Engineer: The target is a sugar diacid recognition domain-containing protein from Gammaproteobacteria.

Target sequence: MKITPELAQAIVQRAIKIINNVLNVMDEQGYIIASTDSSRLHQRHEGAILAMSERRIIEINSDMQNNMHGVKPGVNLPIFFKEKAIGVIGISGQLDEVRQYGELVRMAAEMTVEHAFELNSCS

Starting minibinder: MTRIEEYIEVLQRLLRVLRRKRARARRRIRESGEEGRKIPALLYWVYTLMINAVERRIRRLRAAREEDLDPEDFRAFVRRLRDNIRIIDEIEA

Predicted structure:
């Protein structure tokens, strides 16, 4: 299953009602397919590529920002479906803040993906 | 116990955890000043989103038939769900 732009946008739109953080949803190739900052769409995010390949949360601090193209401080978390990483959700911000809720946002995104799969499995 | 009944039971366990965590977030909002409320308010929203999604899934499963479930998909979803419950219990939030 792939995260569609429509699903990615739904995840982002729900999140922006409460936070000012930049949220990105990236596909399995690391391209941004939904963002709270529309100027970021279709750009490739190196933090997402790393999260996909290492299959773990990637924390980006200021030192890594200086060494990586197109990234800001924050966290990038792989989204899993059926034991496979299918995309990445990125949350920009100070690590001590975003670390507290990053895993929860990932789990909410995963539940949204599973729901979308269930809606489409018997069509 | 059927596969549907097992799945619902684990989802109900997740609901209990999510509701406890959301109540904690609400208390933190009340106890915080303007700057300290940003994180608890976000957590409250996330827990509400998750609760609503779990409740929707339970309703759909109650209407589903066992023959409509792929056994491999069911095992993967339940295993991931148990992992997520453990993750939620372990975070401070």
């Amino acid at each position: 299953m792939k995260i569609t732009p429509e699903l990615a946008q739904a995840i982002v739109q729900r999140a922006i009602k409460i936070i000012n953080n930049v949220l990105n949803v990236m596909d399995e190739q690391g391209y941004i397919i939904a963002s709270t900052d529309s100027s970021r769409l279709h750009q490739r995010h190196e933090g997402a590529i790393l999260a996909m390949s290492e299959r773990r949360i990637i924390e980006i601090n200021s030192d890594m920002q200086n060494n990586m193209h197109g990234v800001k401080p924050g966290v990038n978390l792989p989204i899993f479906f059926k034991e496979k990483a299918i995309g990445v959700i990125g949350i920009s911000g100070q690590l001590d803040e975003v670390r507290q809720y990053g895993e929860l946002v990932r789990m909410a995104a995963e539940m949204t993906v599973e729901h979308a799969f269930e809606l489409n499995s018997c069509s | 116990m059927t596969r549907i009944e097992e799945y619902i039971e684990v989802l109900q366990r997740l609901l209990r955890v999510l509701r406890r965590k959301r109540a904690r977030a609400r208390r933190r909002i009340r106890e915080s000043g303007e700057e300290g409320r940003k994180i608890p308010a976000l957590l409250y929203w996330v827990y509400t989103l998750m609760i609503n999604a779990v409740e929707r899934r339970i309703r759909r499963l109650r209407a589903a038939r066992e023959e409509d479930l792929d056994p491999e998909d069911f095992r993967a979803f339940v295993r991931r769900l148990r992992d997520n419950i453990r993750i939620i219990d372990e975070i401070e939030a």

Analyst: All the structures and binding outcomes here are computed, not measured.

Engineer: The first trial makes Leu43Ile, Val54Ala, Arg60Lys and Ala63Arg in the binder. Leu43 rests on target Tyr101, Val54 on target Met111, and Arg60 forms a salt bridge with target Glu118. Ala63 has no stable partner.

Analyst: The design ranks better and becomes the incumbent, the best so far. Ile43 meets target Leu104, Lys60 only grazes Glu118, and Ala54 and Arg63 hold nothing. The new hydrophobic pairing may help, but no edit is isolated.

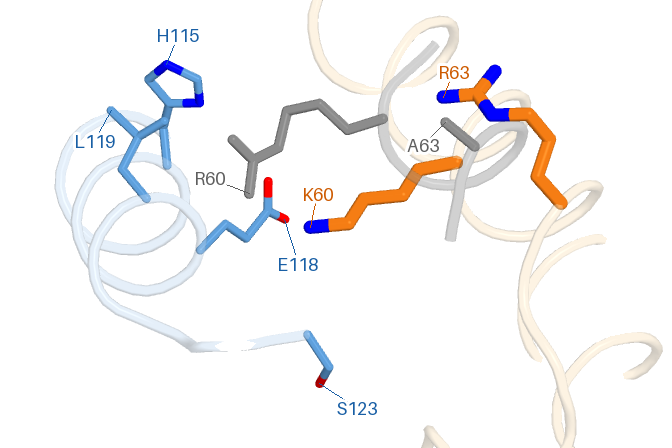
Arg60Lys and Ala63Arg near target His115 and Glu118, with old side chains gray, new ones orange and target residues blue. Throughout, dashed lines are the polar contacts of just the one model drawn; the text goes by what most predictions agree on, which may be fewer bonds.

Engineer: What about Lys38Asp, Leu49Glu and Phe77Leu? Lys38 brushes target Asn20, Leu49 lies against target Arg14, and Phe77 against target Phe81, Lys82, Glu114 and Phe117.

Analyst: Predicted affinity decreases sharply. Asp38 has no partner, Glu49 hardly reaches Arg14 despite its opposite charge, and Leu77 keeps only Glu114. Losing the aromatic packing is a plausible contributor.

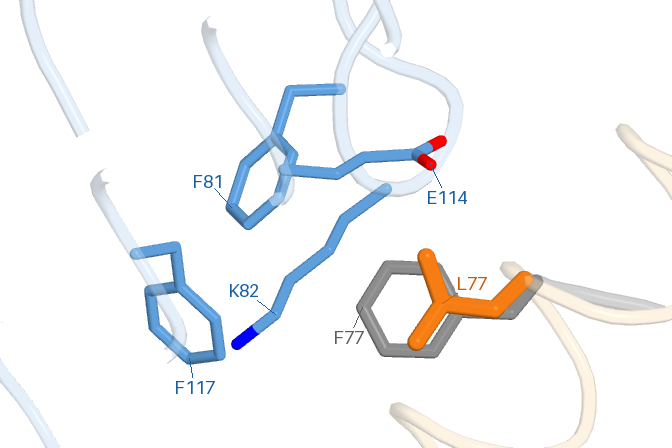
Phe77Leu beside target Phe81, Lys82, Glu114 and Phe117.

Engineer: Next come Ile39Met, Val46Ile, Arg57Lys and Ala76Asn. On the target, Ile39 touches Tyr101, Val46 touches Leu104, Arg57 pairs with Glu118, and Ala76 skims Lys82 and Glu83.

Analyst: The ranking is essentially unchanged, so the incumbent stays. Each replacement keeps those partners, and Ile46 adds target Val105. Preserving the hydrophobic contacts and the charge pair probably explains the tie.

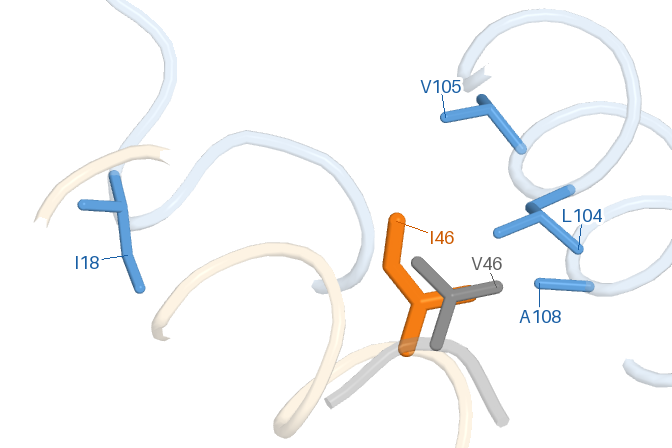
Val46Ile among target Ile18, Leu104, Val105 and Ala108.

Engineer: And Leu49Asn, Phe77Lys, Arg80Lys and Asn84Arg? Leu49 sits on target Arg14 and Phe77 on the target's Phe81 and Phe117 patch. Arg80 pairs with target Glu110, near target Phe80 and Arg106, while Asn84 touches target Met107.

Analyst: That is a large predicted loss. Lys80 and Arg84 both form salt bridges to target Glu114, but Asn49 and Lys77 disengage, and binder Leu42 leaves target Ile18. The new charge pairs apparently cannot replace the lost packing.

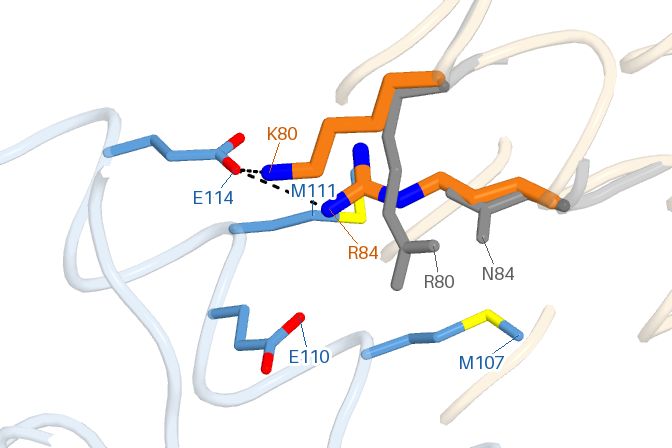
Arg80Lys and Asn84Arg near target Met107, Glu110 and Glu114, with the old binder laid onto the new pose.

Engineer: Take Lys38Tyr, Leu49Asn, Arg80Ala and Ile91Leu. The original residues respectively graze target Asn20, lean on target Arg14, pair with target Glu110 and cover target Leu104.

Analyst: The set is predicted to weaken binding. Leu91 keeps Leu104, but Tyr38 and Asn49 make only glancing contacts, and Ala80 loses the salt bridge. Thinner contact at 49 or 80 could be responsible.

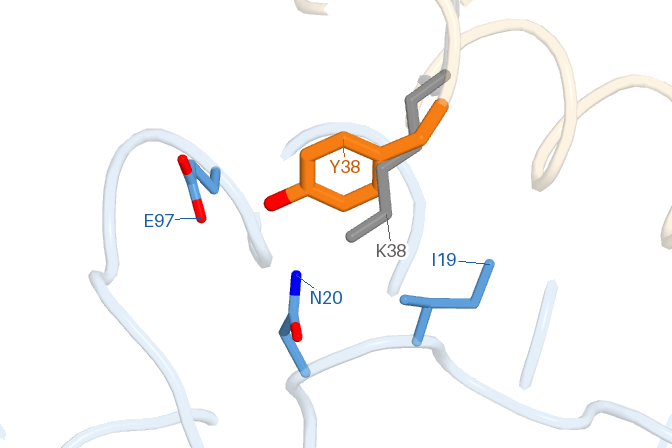
Lys38Tyr near target Ile19, Asn20 and Glu97.

Engineer: How do Glu67Asp, Phe77Leu and Asn84Ala fare? Glu67 is in a binder loop with no lasting target contact. Phe77 lies on the target's aromatic patch, and Asn84 on target Met107.

Analyst: They rank far worse. The binder cannot be placed reliably, so there are no new contacts to interpret. Shrinking both interface side chains may remove too much support.

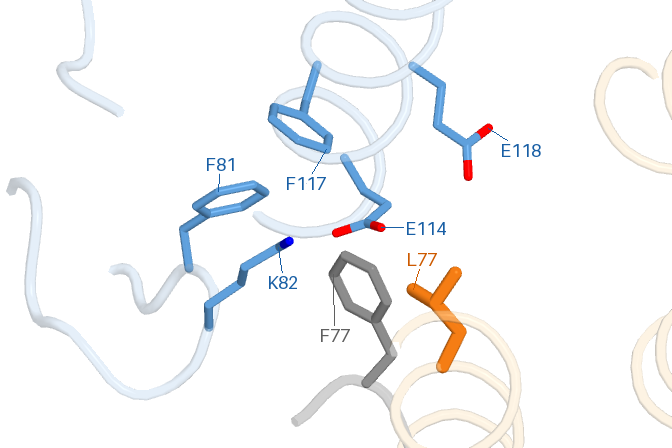
Phe77Leu with target Phe81, Lys82, Glu114 and Phe117.

Engineer: Suppose Phe77Leu comes with Leu49Lys and Glu92Arg. Phe77 has the same patch, Leu49 contacts target Arg14, and Glu92 just reaches target Gln100.

Analyst: Predicted affinity again falls steeply. Arg92 gains a backbone hydrogen bond to Gln100, but Leu77 retains only target Glu114, and Lys49 leaves Arg14, possibly repelled. Every replacement of Phe77 accompanies a large loss, which suggests its ring matters in this pose, though it never changes alone.

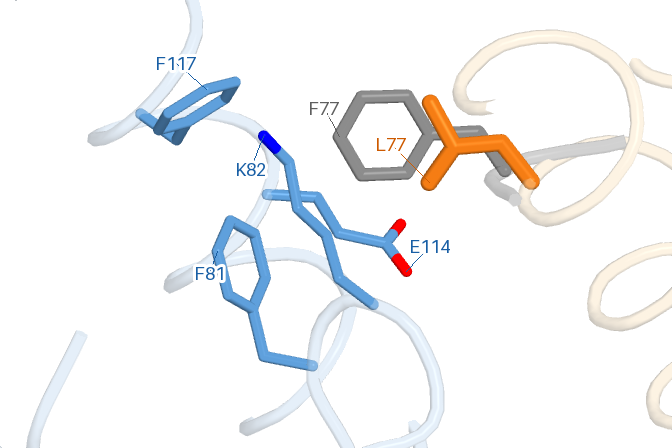
Phe77Leu facing target Phe81, Lys82, Glu114 and Phe117.

Engineer: Now consider Leu14Phe, Ile88Leu and Asp89Gln. Binder Leu14, in the first helix, and Asp89 have no regular target contact. Ile88 touches target Met107.

Analyst: This is a predicted gain, and all three edits enter the incumbent. Phe14 reaches target Met111, Leu88 keeps Met107, and Gln89 stays free. An aromatic ring suits methionine's flexible, nonpolar side chain, so that contact may contribute.

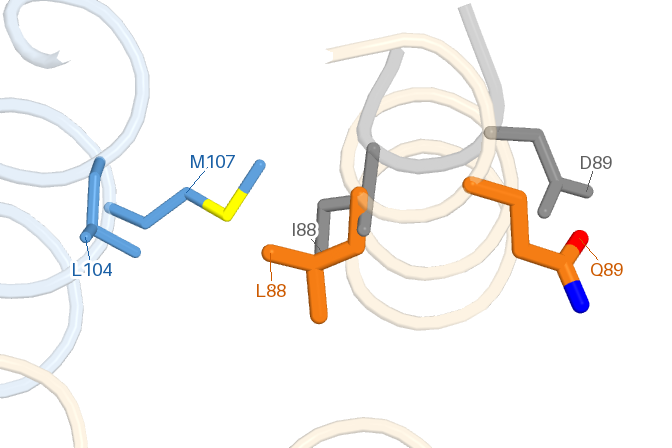
Ile88Leu and Asp89Gln near target Leu104 and Met107.

Engineer: What happens with Leu81His and Glu90Ala? Both sit in the binder's third helix, and neither old residue consistently touches the target.

Analyst: The pair ranks worse. Neither replacement makes contact, yet binder Ile39, Leu42 and Trp45 lose target Glu97, Tyr101 and Ile18, respectively. The effect seems indirect, and local contacts do not explain it.

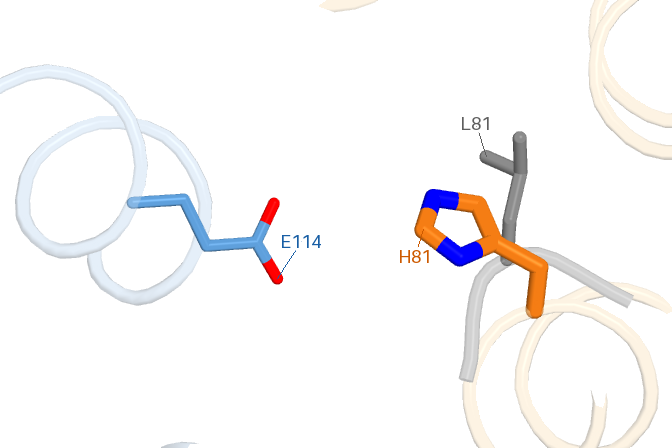
Leu81His with target Glu114.

Engineer: Then there are Leu42Met and Leu49Ile. Leu42 nestles against target Ile18, Ile19 and Tyr101, while Leu49 now only brushes target Arg14.

Analyst: Predicted affinity holds about level, and the incumbent stands. Met42 keeps the same partners, and Ile49 settles against Arg14. Both sites seem to accept another hydrophobic residue, whereas polar replacements at 49 appear only in losing trials.

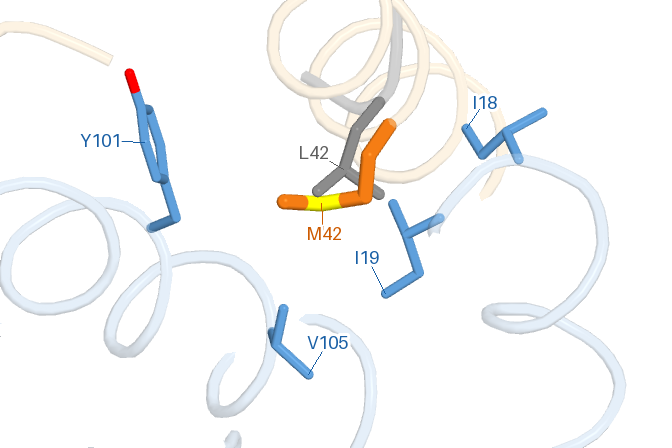
Leu42Met among target Ile18, Ile19, Tyr101 and Val105.

Engineer: What of Leu42Phe, Phe74Leu, Arg80Lys and Glu92Ser? Leu42 occupies that same hydrophobic site and Arg80 pairs with target Glu110. Phe74 and Glu92 have no steady partners.

Analyst: The design ranks about the same and is not kept. Phe42 trades target Tyr101 for Ala15 and Val105, Lys80 pairs with target Glu110 and Glu114, and Ser92 hydrogen-bonds to target Gln100. Losses elsewhere, including binder Trp45 leaving target Ile18, may offset these additions.

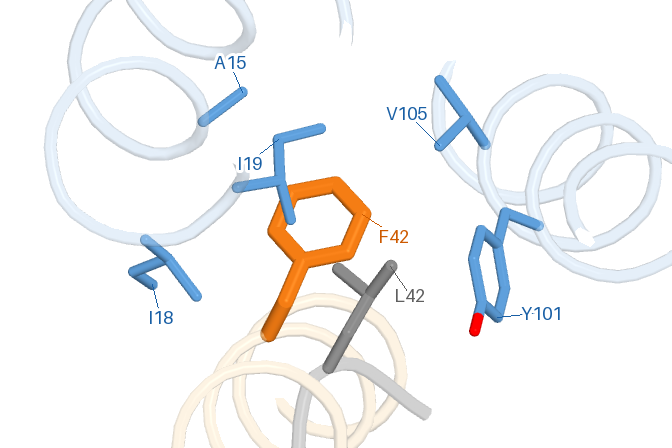
Leu42Phe near target Ala15, Ile18, Ile19, Tyr101 and Val105.

Engineer: And if Leu42Phe and Glu92Ser come with Ile29Val and Arg80Met? Leu42, Glu92 and Arg80 start as before, and Ile29 makes no stable target contact.

Analyst: Again there is no clear predicted change, so nothing carries forward. Phe42 and Ser92 repeat their contacts, and Met80 rests on target Glu110 without a salt bridge. A long side chain there may matter more than its charge.

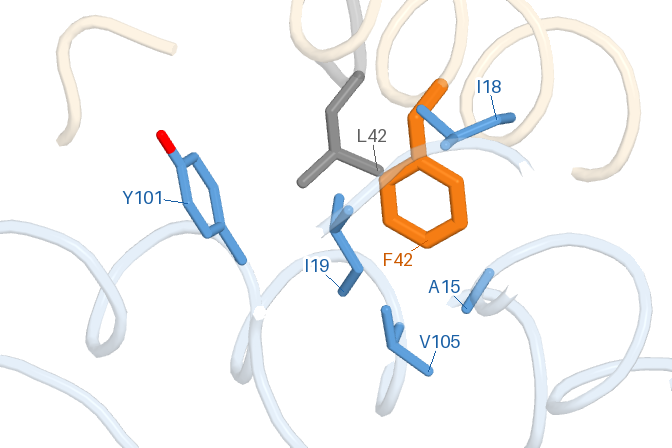
Leu42Phe beside target Ala15, Ile18, Ile19, Tyr101 and Val105.

Engineer: How about Arg79Ser and Arg80Pro? These binder arginines form salt bridges with target Glu83 and Glu110, respectively.

Analyst: Together they are predicted to weaken binding. Both positions disengage, and binder Asp73 and Phe77 lose target Lys82. Besides removing a charge pair, proline lacks the backbone hydrogen a helix needs and may distort this one.

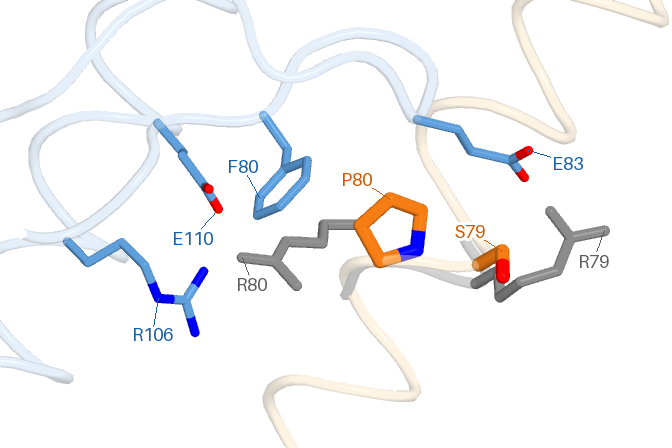
Arg79Ser and Arg80Pro near target Phe80, Glu83, Arg106 and Glu110.

Engineer: Another trial combines Leu81His and Glu92Ser. Neither old residue has a persistent target contact.

Analyst: Predicted affinity increases greatly, and this becomes the incumbent. Neither new residue contacts the target, but the binder shifts. Its Lys38 gains target Ile19 and Tyr101, while its Phe14 leaves target Met111 and its Tyr47 leaves target Leu104. Neither edit brings a gain in its earlier combinations, so they may act jointly on the pose. Their own contacts do not reveal how.

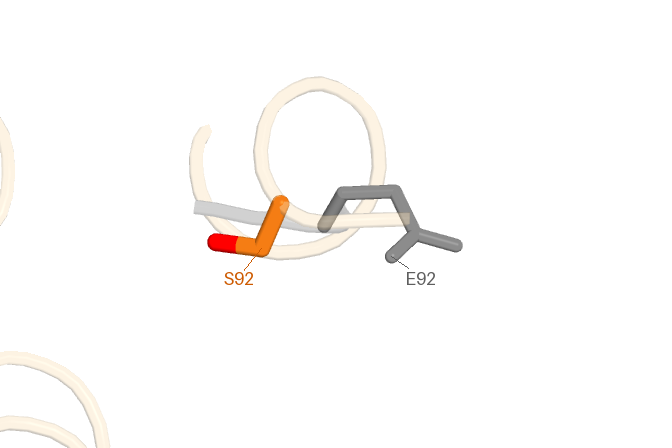
Glu92Ser, with the old binder laid onto the new pose and no target residue close enough to draw.

Engineer: Consider Glu35His, Lys38Val, Val46Phe and Asn84Leu. Glu35 is near the like-charged target Glu97, and Lys38 lies along target Ile18, Ile19 and Tyr101. Val46 touches target Leu104, Met107 and Met111, and Asn84 touches Met107.

Analyst: The result is a heavy predicted loss, even with the charge repulsion gone. Val38 keeps only Tyr101, Phe46 swaps Leu104 for target Ala108, and Leu84 only skims the methionines. Valine may be too short at 38, or phenylalanine too bulky at 46.

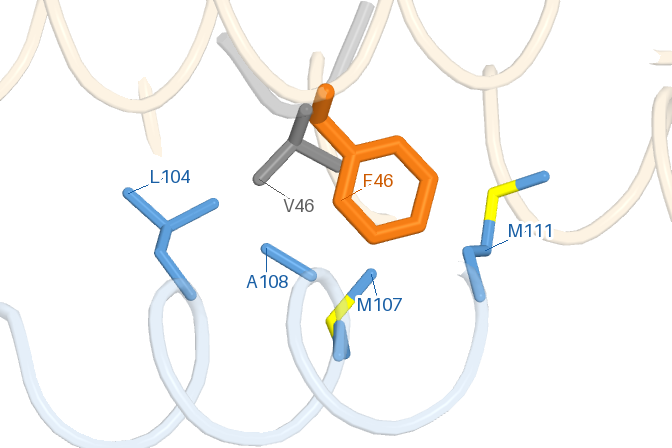
Val46Phe among target Leu104, Met107, Ala108 and Met111.

Engineer: What do Ile43Val and Met50Glu do? Ile43 sits on target Leu104, and Met50 on target Met111.

Analyst: They rank level with the incumbent, which stays. Both contacts survive. Valine remains hydrophobic, and glutamate may lay its carbon stem on Met111 while its charge faces solvent.

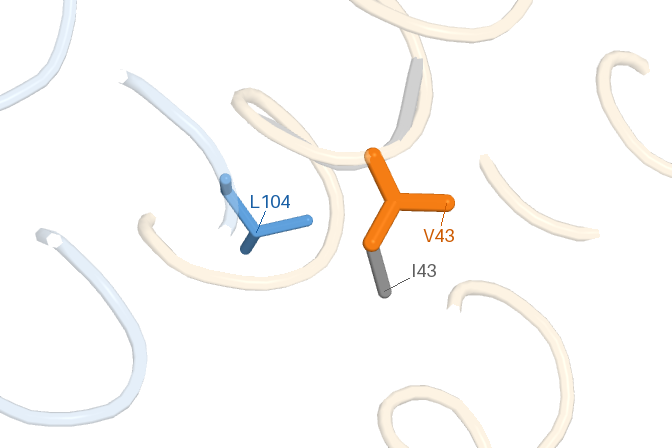
Ile43Val next to target Leu104.

Engineer: And Lys38Val with Ile91Thr? Lys38 spans target Ile18, Ile19 and Tyr101, and Ile91 covers target Leu104.

Analyst: That ranks far worse. Both replacements lose contact, and the pose moves, restoring binder Phe14 to target Met111 and binder Tyr47 to target Leu104. Lysine's long carbon chain and isoleucine's nonpolar bulk may help hold the better arrangement, though their effects are not separated.

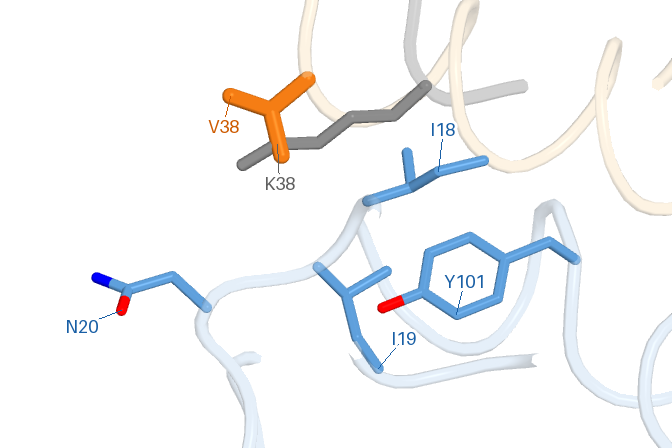
Lys38Val near target Ile18, Ile19, Asn20 and Tyr101.

Engineer: Which design is best overall?

Analyst: The incumbent carrying Leu14Phe, Leu43Ile, Val54Ala, Arg60Lys, Ala63Arg, Leu81His, Ile88Leu, Asp89Gln and Glu92Ser. It ranks far better than the start, with a confidently predicted interface.

Final sequence: MTRIEEYIEVLQRFLRVLRRKRARARRRIRESGEEGRKIPALIYWVYTLMINAAERRIRKLRRAREEDLDPEDFRAFVRRHRDNIRILQEISA

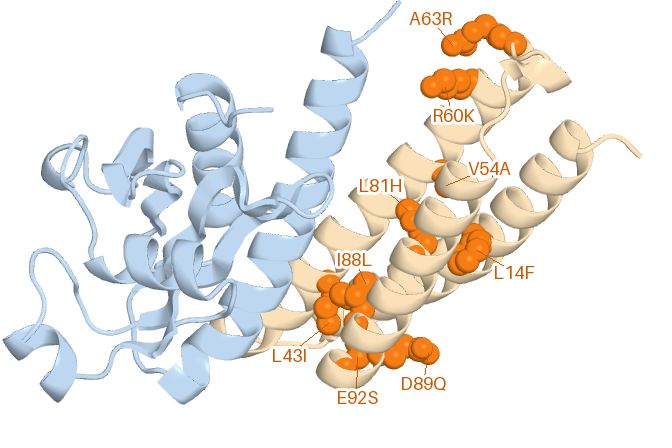
The final complex, with the target pale blue, the binder pale orange and side chains that differ from the start as orange spheres.

Engineer: So what does this target want from a binder?

Analyst: The predictions favor nonpolar coverage of target Ile18, Ile19, Tyr101, Leu104, Met107, Ala108 and Met111. The binder's second helix supplies most of it, through the long Lys38, the aromatic Trp45, and hydrophobic residues at 39, 42, 43, 46 and 49, while position 50 tolerates glutamate. The third helix adds Asn84 and Leu88 on target Met107, and Ile91 on target Leu104. At the edge, binder Arg56 and Arg80 pair with target Glu118 and Glu114. His81 and Ser92 are favored together, apparently indirectly.

The predictions disfavor designs with a short residue at binder position 38, a polar one at 49 or 91, or alanine or proline at 80, although all these come bundled with other edits. Keeping Phe77 is also prudent, though its support comes from the earlier pose and it is absent from the final interface. Extra salt bridges or hydrogen bonds bring no predicted gain in the trials where they accompany lost packing.